The target is a PSMD12/CSN4-like N-terminal domain-containing protein from Rhabditida.

Target sequence: MDVDYESQVDEAIPKANAIAAKGDVAGALDSLANLEKLSRLGSDMKSNTRIVQHMVKLCFEGKKWDLLNDTILTLSKKRLIIKMAIAKMVRDACEMVEKMPNEELKMKLVDTLRTVTAGKVSAVARFFFLLYT

Starting minibinder sequence: NEDEEIIKEALSLLKSMRAIVKKRNNRIALALFDVMVAAFVFLLEDDEEDEEEEEEEEEEEEED

This is the structural model for those sequences.
Amino acid sequence: MDVDYESQVDEAIPKANAIAAKGDVAGALDSLANLEKLSRLGSDMKSNTRIVQHMVKLCFEGKKWDLLNDTILTLSKKRLIIKMAIAKMVRDACEMVEKMPNEELKMKLVDTLRTVTAGKVSAVARFFFLLYT
Amino acid sequence: NEDEEIIKEALSLLKSMRAIVKKRNNRIALALFDVMVAAFVFLLEDDEEDEEEEEEEEEEEEED
């Protein structure tokens, strides 16, 4: 059984890029969806992180703002999420906020990121964090 | 317990930086700072004790 998905990710990314270049960002995400699931369920942190980061990047570069926000929310709610992938996705998205062309788009992505991070920490850790900040 | 002291010191430093950002009254920058801190805590959090929400899946009854 092959539990190392890096080779498959290497092959899938150019195919997804080609689909996105035709303007079909949603189709590009669909082309990565199965591999994202397999790598996540197989606990392949490196491969899953690469796929997650690339899916978000495709949405941003294609200027599909609604899809960007939906993808971030969807990926953060998957079963057996890989913490490294979510943390890197959030960091990448924060950089995207600063590059966005207007404040309304920035605020929507910020709201998405607040939603994602609010659901990721235990109530005890979040309470402790808020006491210090 | 050494790990706890390190995390506590890191949170204290982040609190000081947050106060600086807040003084600038930059709403987006403050929100991004809070998001980054939450992501950092999430990455470092132990999985074993942190599940507050339990999704107890009750078995669905099947008709006879």

All structures and binding outcomes here come from computational prediction, not measurement.

## Candidate 1: L32F/V35M

The binder swaps L32F/V35M are predicted to diminish binding. In the starting design, both positions lie on helix 2, with L32 against target C94, V97 and V110, and V35 against target C94, L113 and R114. The variant cannot be placed reliably on the target. Larger side chains may crowd this mostly nonpolar patch, though neither swap is tested alone. The starting sequence remains the working design.

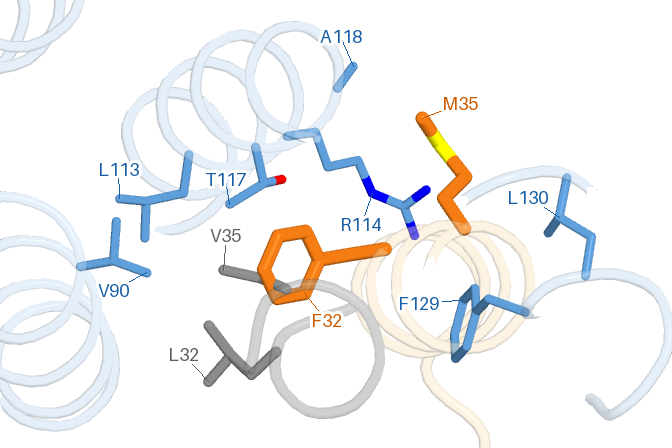
L32F/V35M laid onto the earlier pose near target V90, L113, R114 and T117, with old side chains gray, new ones orange and target residues blue. Only one of the repeated predictions is pictured each time, with dashes for its possible hydrogen bonds; some don't hold up in repeat predictions, and the text doesn't count them.

## Candidate 2: R18H/L43Y/E52Y

R18H/L43Y/E52Y gives a poorer predicted binder and is dropped. Binder L43, on helix 2, rests against target K83, M84 and A87, whereas R18 only grazes target T133 and E52 has no consistent partner. The variant's binding arrangement is uncertain. L43Y is the likeliest cause, since a broad, hydroxyl-bearing ring may fit poorly where leucine sits.

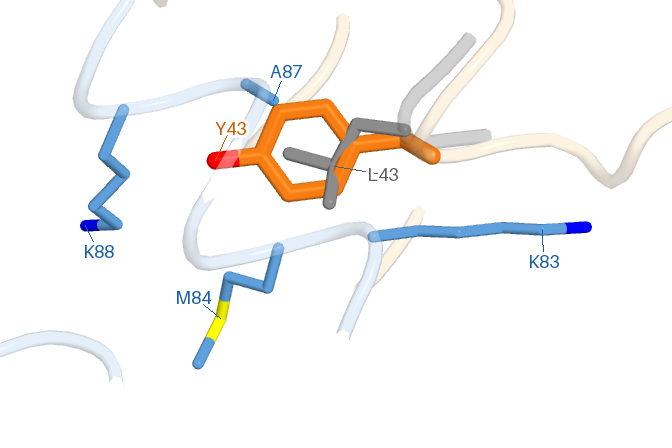
Binder L43Y beside target K83, M84, A87 and K88.

## Candidate 3: K8Q/M36E/F42L

With K8Q/M36E/F42L, computed binding goes down, and the working design stands. Binder K8 makes no lasting contact, but on helix 2, M36 meets target R91 and C94, and F42 meets target K83, I86, K120 and V121. No dependable complex emerges after the swaps. Glutamate may be costly to bury even near an arginine, and leucine offers less packing surface than phenylalanine; either could account for the loss.

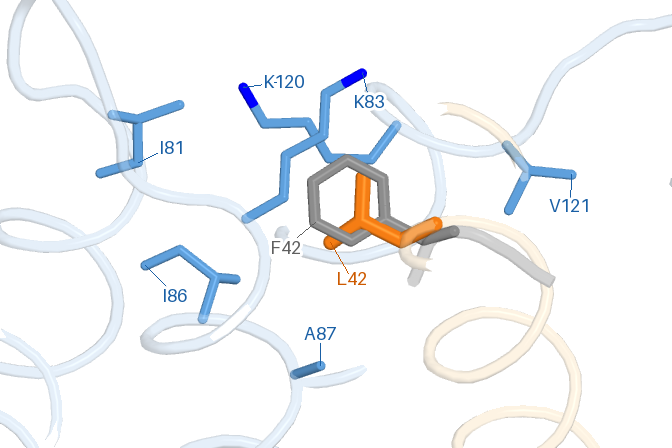
Binder F42L among target I81, K83, I86, K120 and V121.

## Candidate 4: A19R/E61D

Predicted affinity increases with A19R/E61D, and both swaps enter the working design. Neither binder position 19, on helix 1, nor 61, in the tail, holds a steady target contact before or after. The contacts do not explain this gain.

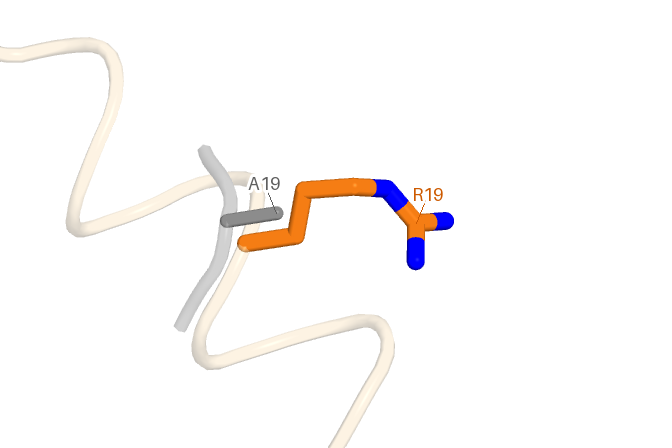
Binder A19R, with no target residue near enough to draw.

## Candidate 5: A38V/F42M/L43M

A38V/F42M/L43M is predicted to diminish binding and is set aside. These helix 2 positions all face the target: A38 touches target T117, F42 lies against target K83, I86 and K120, and L43 covers target K83, M84 and A87. Every replacement is hydrophobic, yet the variant finds no convincing placement. This suggests that side-chain shape matters here as well as nonpolar character.

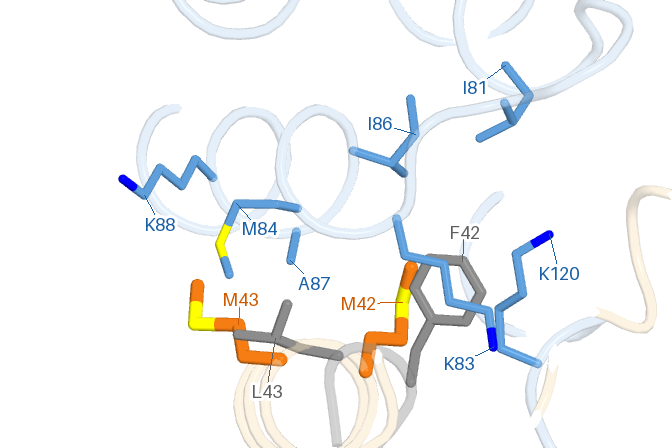
Binder F42M/L43M near target K83, M84, I86, A87 and K120.

## Candidate 6: F42T

F42T alone makes a poorer predicted binder, so F42 stays. Its ring lies against target I86 and the lysines K83 and K120, whose long carbon chains can act as nonpolar surface. With threonine, the complex is no longer predicted with confidence. A small polar side chain probably cannot fill the space between these residues.

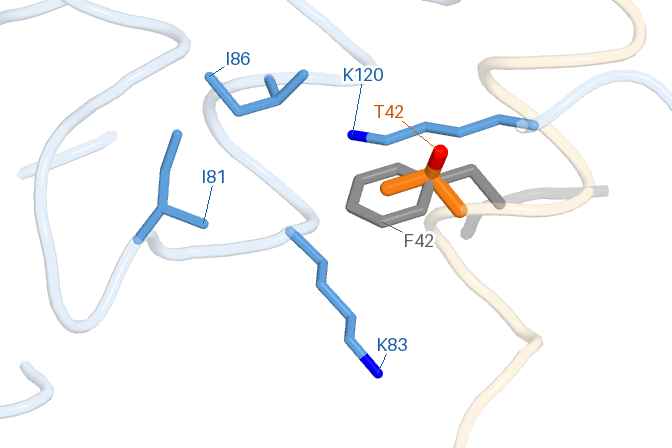
Binder F42T with target I81, K83, I86 and K120.

## Candidate 7: V21R/A38D/E45K

With V21R/A38D/E45K, computed binding goes up, and all three swaps carry forward. On helix 2, D38 keeps alanine's contact with target T117 and adds a salt bridge to target R126. In the following loop, K45 preserves a backbone hydrogen bond to target K83 and now leans against that residue. It also trades glutamate's hydrogen bond with target S122 for one with the backbone of target K120.

Binder position 21, on helix 1, has no regular partner either way. Elsewhere, binder I6, S12 and V41 gain contacts with target M45, R91 and V121, respectively. The new polar links plausibly help, but no single swap can take the credit.

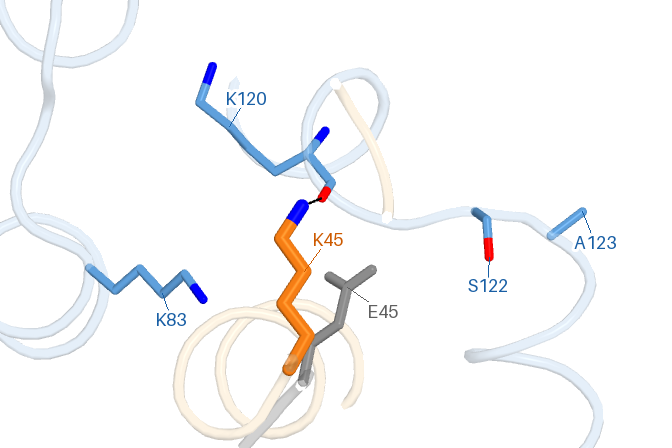
Binder E45K beside target K83, K120, S122 and A123.

## Candidate 8: M36L

M36L is predicted to boost binding and joins the working design. At this stage M36, on helix 2, contacts only target C94, while leucine reaches both C94 and R91. Binder S16 also comes to rest on target R91. Leucine keeps the position nonpolar, and its branched, less flexible side chain may fit this surface more snugly.

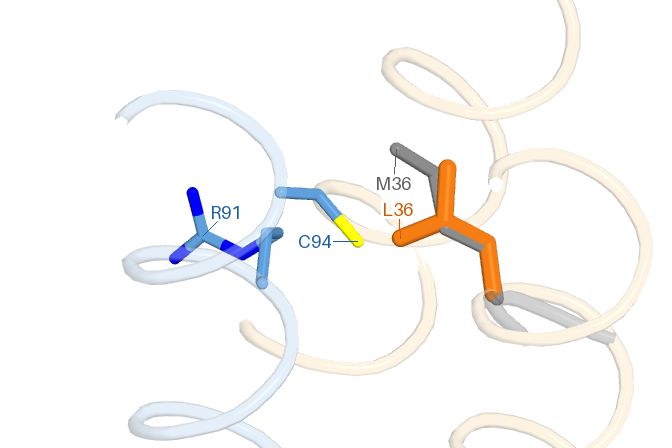
Binder M36L with target R91 and C94.

## Candidate 9: L13M/V37A/F42Y

Predicted affinity decreases sharply with L13M/V37A/F42Y, which is not kept. On helix 1, M13 retains target R91 and adds A87. On helix 2, A37 retains target F129 but gives up L130, and Y42 has the same neighbors as phenylalanine, target K83, I86 and K120. Binder L43 loses its contact with target K83.

These modest changes do not readily explain so large a drop. The tyrosine hydroxyl may be hard to accommodate, but the other swaps could contribute.

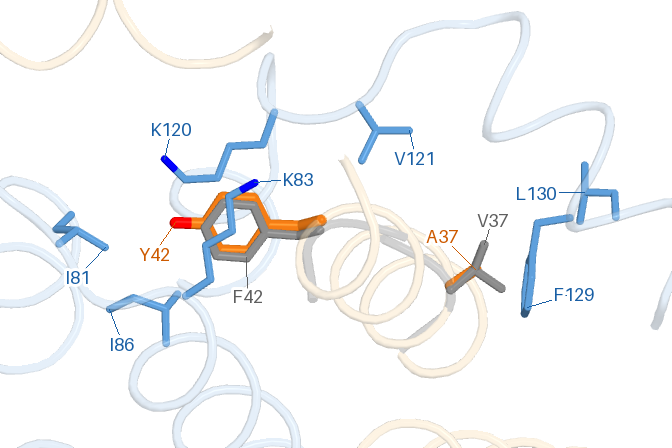
Binder F42Y and V37A with target K83, I86, K120, F129 and L130.

## Candidate 10: L43E/K45Y

L43E/K45Y is a much poorer predicted binder, leaving the working design unchanged. It yields no trustworthy complex, so only the old contacts offer clues. Glutamate puts a charge where binder L43 covers target K83, M84 and A87, a patch that probably prefers a nonpolar partner despite its lysine. Tyrosine may also disturb the hydrogen bonds that tie the binder loop to target K83 and K120.

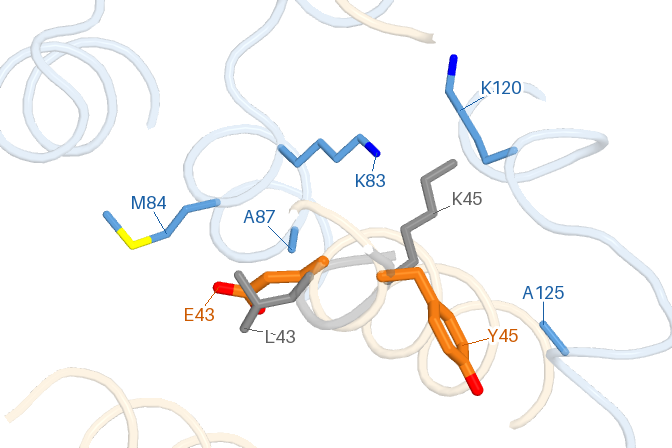
Binder L43E/K45Y near target K83, M84, A87 and K120.

## Candidate 11: S12T/A31L/V37A

S12T/A31L/V37A is a better predicted binder and becomes the working design. On helix 2, A31 scarcely reaches target V110 and R114, whereas leucine sits against both and against target M107. T12 keeps serine's contact with target R91, and A37 again retains target F129 while losing L130. Binder L14 gains target F129, while binder S16 loses target R91 and binder D34 loses its salt bridge to target R114.

Filling the space at position 31 is the most plausible benefit, though it is not isolated. V37A, also present in candidate 9, is evidently tolerable in this combination.

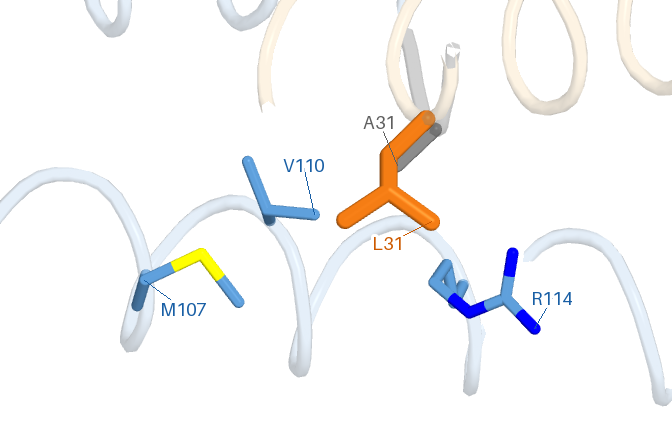
Binder A31L with target M107, V110 and R114.

## Candidate 12: L13I/K23Q

L13I/K23Q leaves predicted affinity about the same and is not adopted. On helix 1, L13 rests on target R91, while isoleucine only brushes target A87 and R91. In the loop, Q23 replaces lysine's salt bridge to target E98 with a hydrogen bond. The binder also shifts: its R21 and F33 take over from L14, M17 and A37 on target F129, and A37 moves to target A125. These new contacts may offset the lost ones.

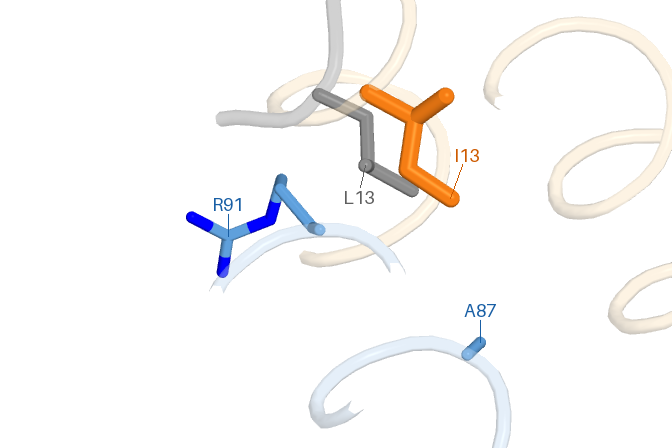
Binder L13I beside target A87 and R91.

## Candidate 13: T12K/I20L/E59G

Computed binding goes up with T12K/I20L/E59G, and the working design takes all three swaps. On helix 1, K12 lies against target R91 as threonine does, but brings two positive charges close together, which is normally unfavorable. L20, like isoleucine, only skims target E98, and tail position 59 has no stable partner before or after. The contacts leave the improvement unexplained.

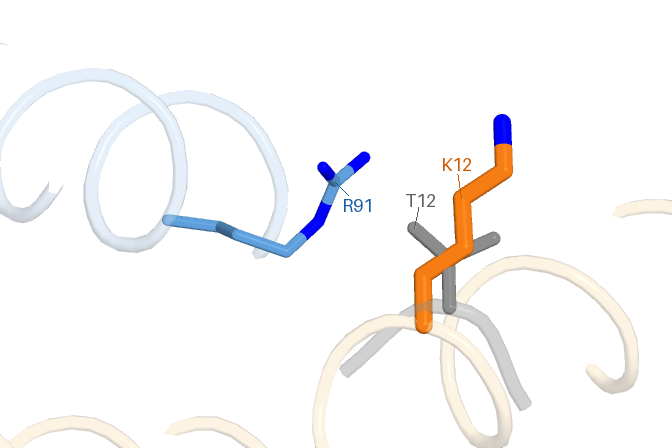
Binder T12K next to target R91.

## Candidate 14: L14E

Predicted affinity decreases with L14E, so leucine is retained. In the current working design this helix 1 position has no persistent target contact, and glutamate gains none. The effect may be indirect, perhaps because a charge disturbs the binder's own hydrophobic packing.

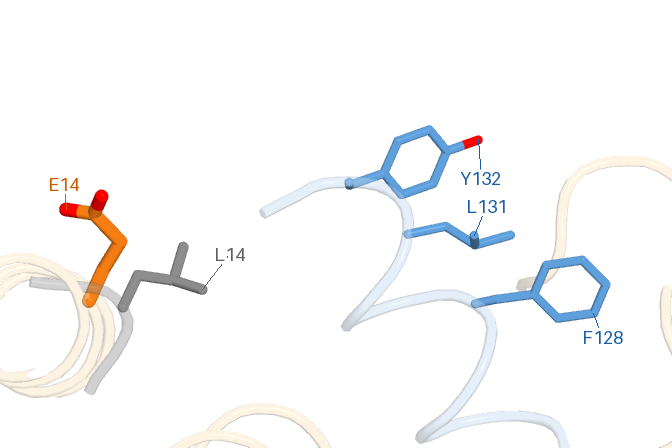
Binder L14E with target F128, L131 and Y132.

## Candidate 15: E57S

Computed binding is essentially unchanged by E57S, and the swap is not carried forward. Neither residue at this position in the binder's acidic tail engages the target consistently, which fits the neutral result.

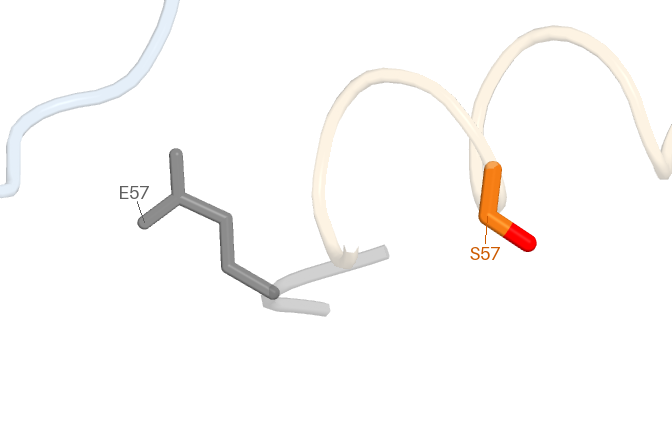
Binder E57S, with the old binder laid onto the new pose and no target residue close enough to draw.

## Candidate 16: E9K/D38E/E54N

E9K/D38E/E54N is predicted to diminish binding greatly and is discarded. Binder E9, on helix 1, lies against target M84 and K88 and forms a salt bridge with target R91. Binder D38 by now hydrogen-bonds to target T117 and nestles against T117 and V121, while binder E54 hardly meets target L80.

The variant has no well-defined bound position. Reversing the charge at position 9 would replace attraction with repulsion, and a longer side chain at 38 could misplace the hydrogen bond. Their effects cannot be separated here.

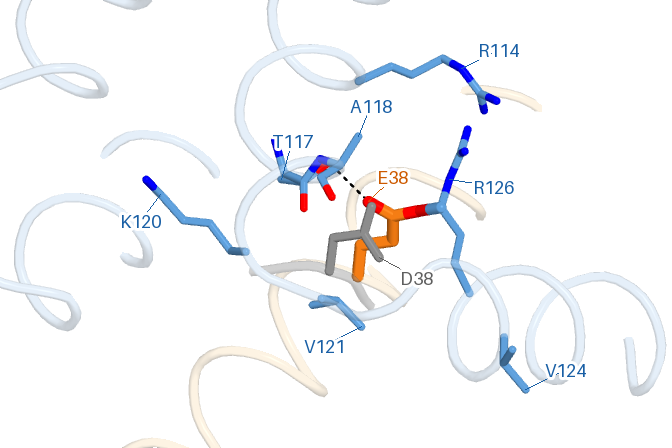
Binder D38E among target R114, T117, K120, V121 and R126.

## Candidate 17: D46Q

D46Q is a comparable predicted binder, and the working design keeps D46. Both side chains at this loop position make only glancing contact with target K83, so the negative charge appears to contribute little.

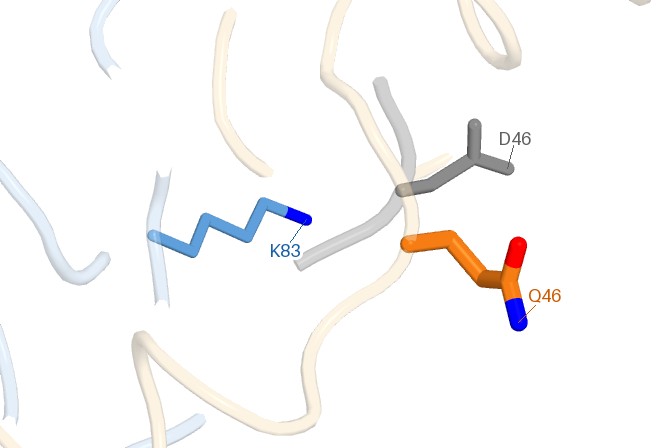
Binder D46Q beside target K83.

## The best design and what the target favors

The best design is candidate 13: NEDEEIIKEALKLLKSMRRLRKKRNNRIALLLFDVLADAFVFLLKDDEEDEEEEEEEEGEDEED

Relative to the start, it carries S12K/A19R/I20L/V21R/A31L/M36L/V37A/A38D/E45K/E59G/E61D. It is a far better predicted binder, with a confidently modelled interface.

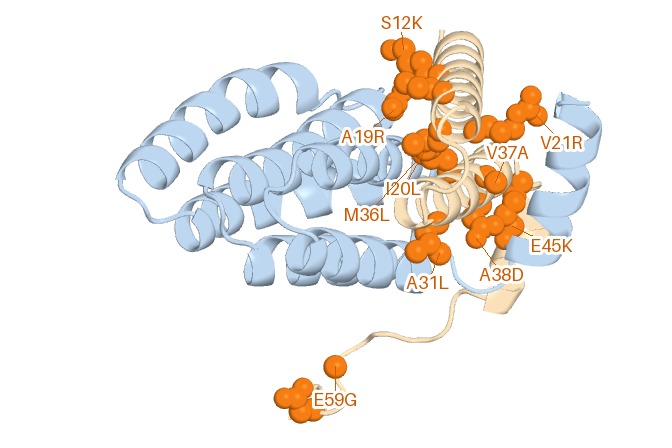
The whole final complex, with the target pale blue, the binder pale orange and side chains that differ from the start as orange spheres.

The predictions favor a largely hydrophobic face on binder helix 2. Its I28, L31, L32, V35 and L36 cover the target surface around C94, V97, M107, V110 and L113, and the small A39 meets target V90. Farther along, binder F42 sits against target I81, K83 and I86, and L43 against target K83, M84 and A87. Single swaps support leucine over methionine at 36 and phenylalanine over threonine at 42; the other preferences on this face rest on contacts and combined swaps.

Around that face, the predictions favor matched polar partners: an acid at binder 9 for target R91, aspartate at 38 for target T117, and the backbone of K45 plus an acid at 47 for target K83. Binder R19 and K23 both form salt bridges with target E98 in the final model, although R19 shows none when first introduced.

The predictions argue against replacing binder F42 or L43, enlarging 32 and 35 together, putting glutamate at 14 or 36, or reversing the charge at 9. Among these, only F42T and L14E are tested alone. Binder positions 46 and 57 appear tolerant of small to medium neutral polar side chains.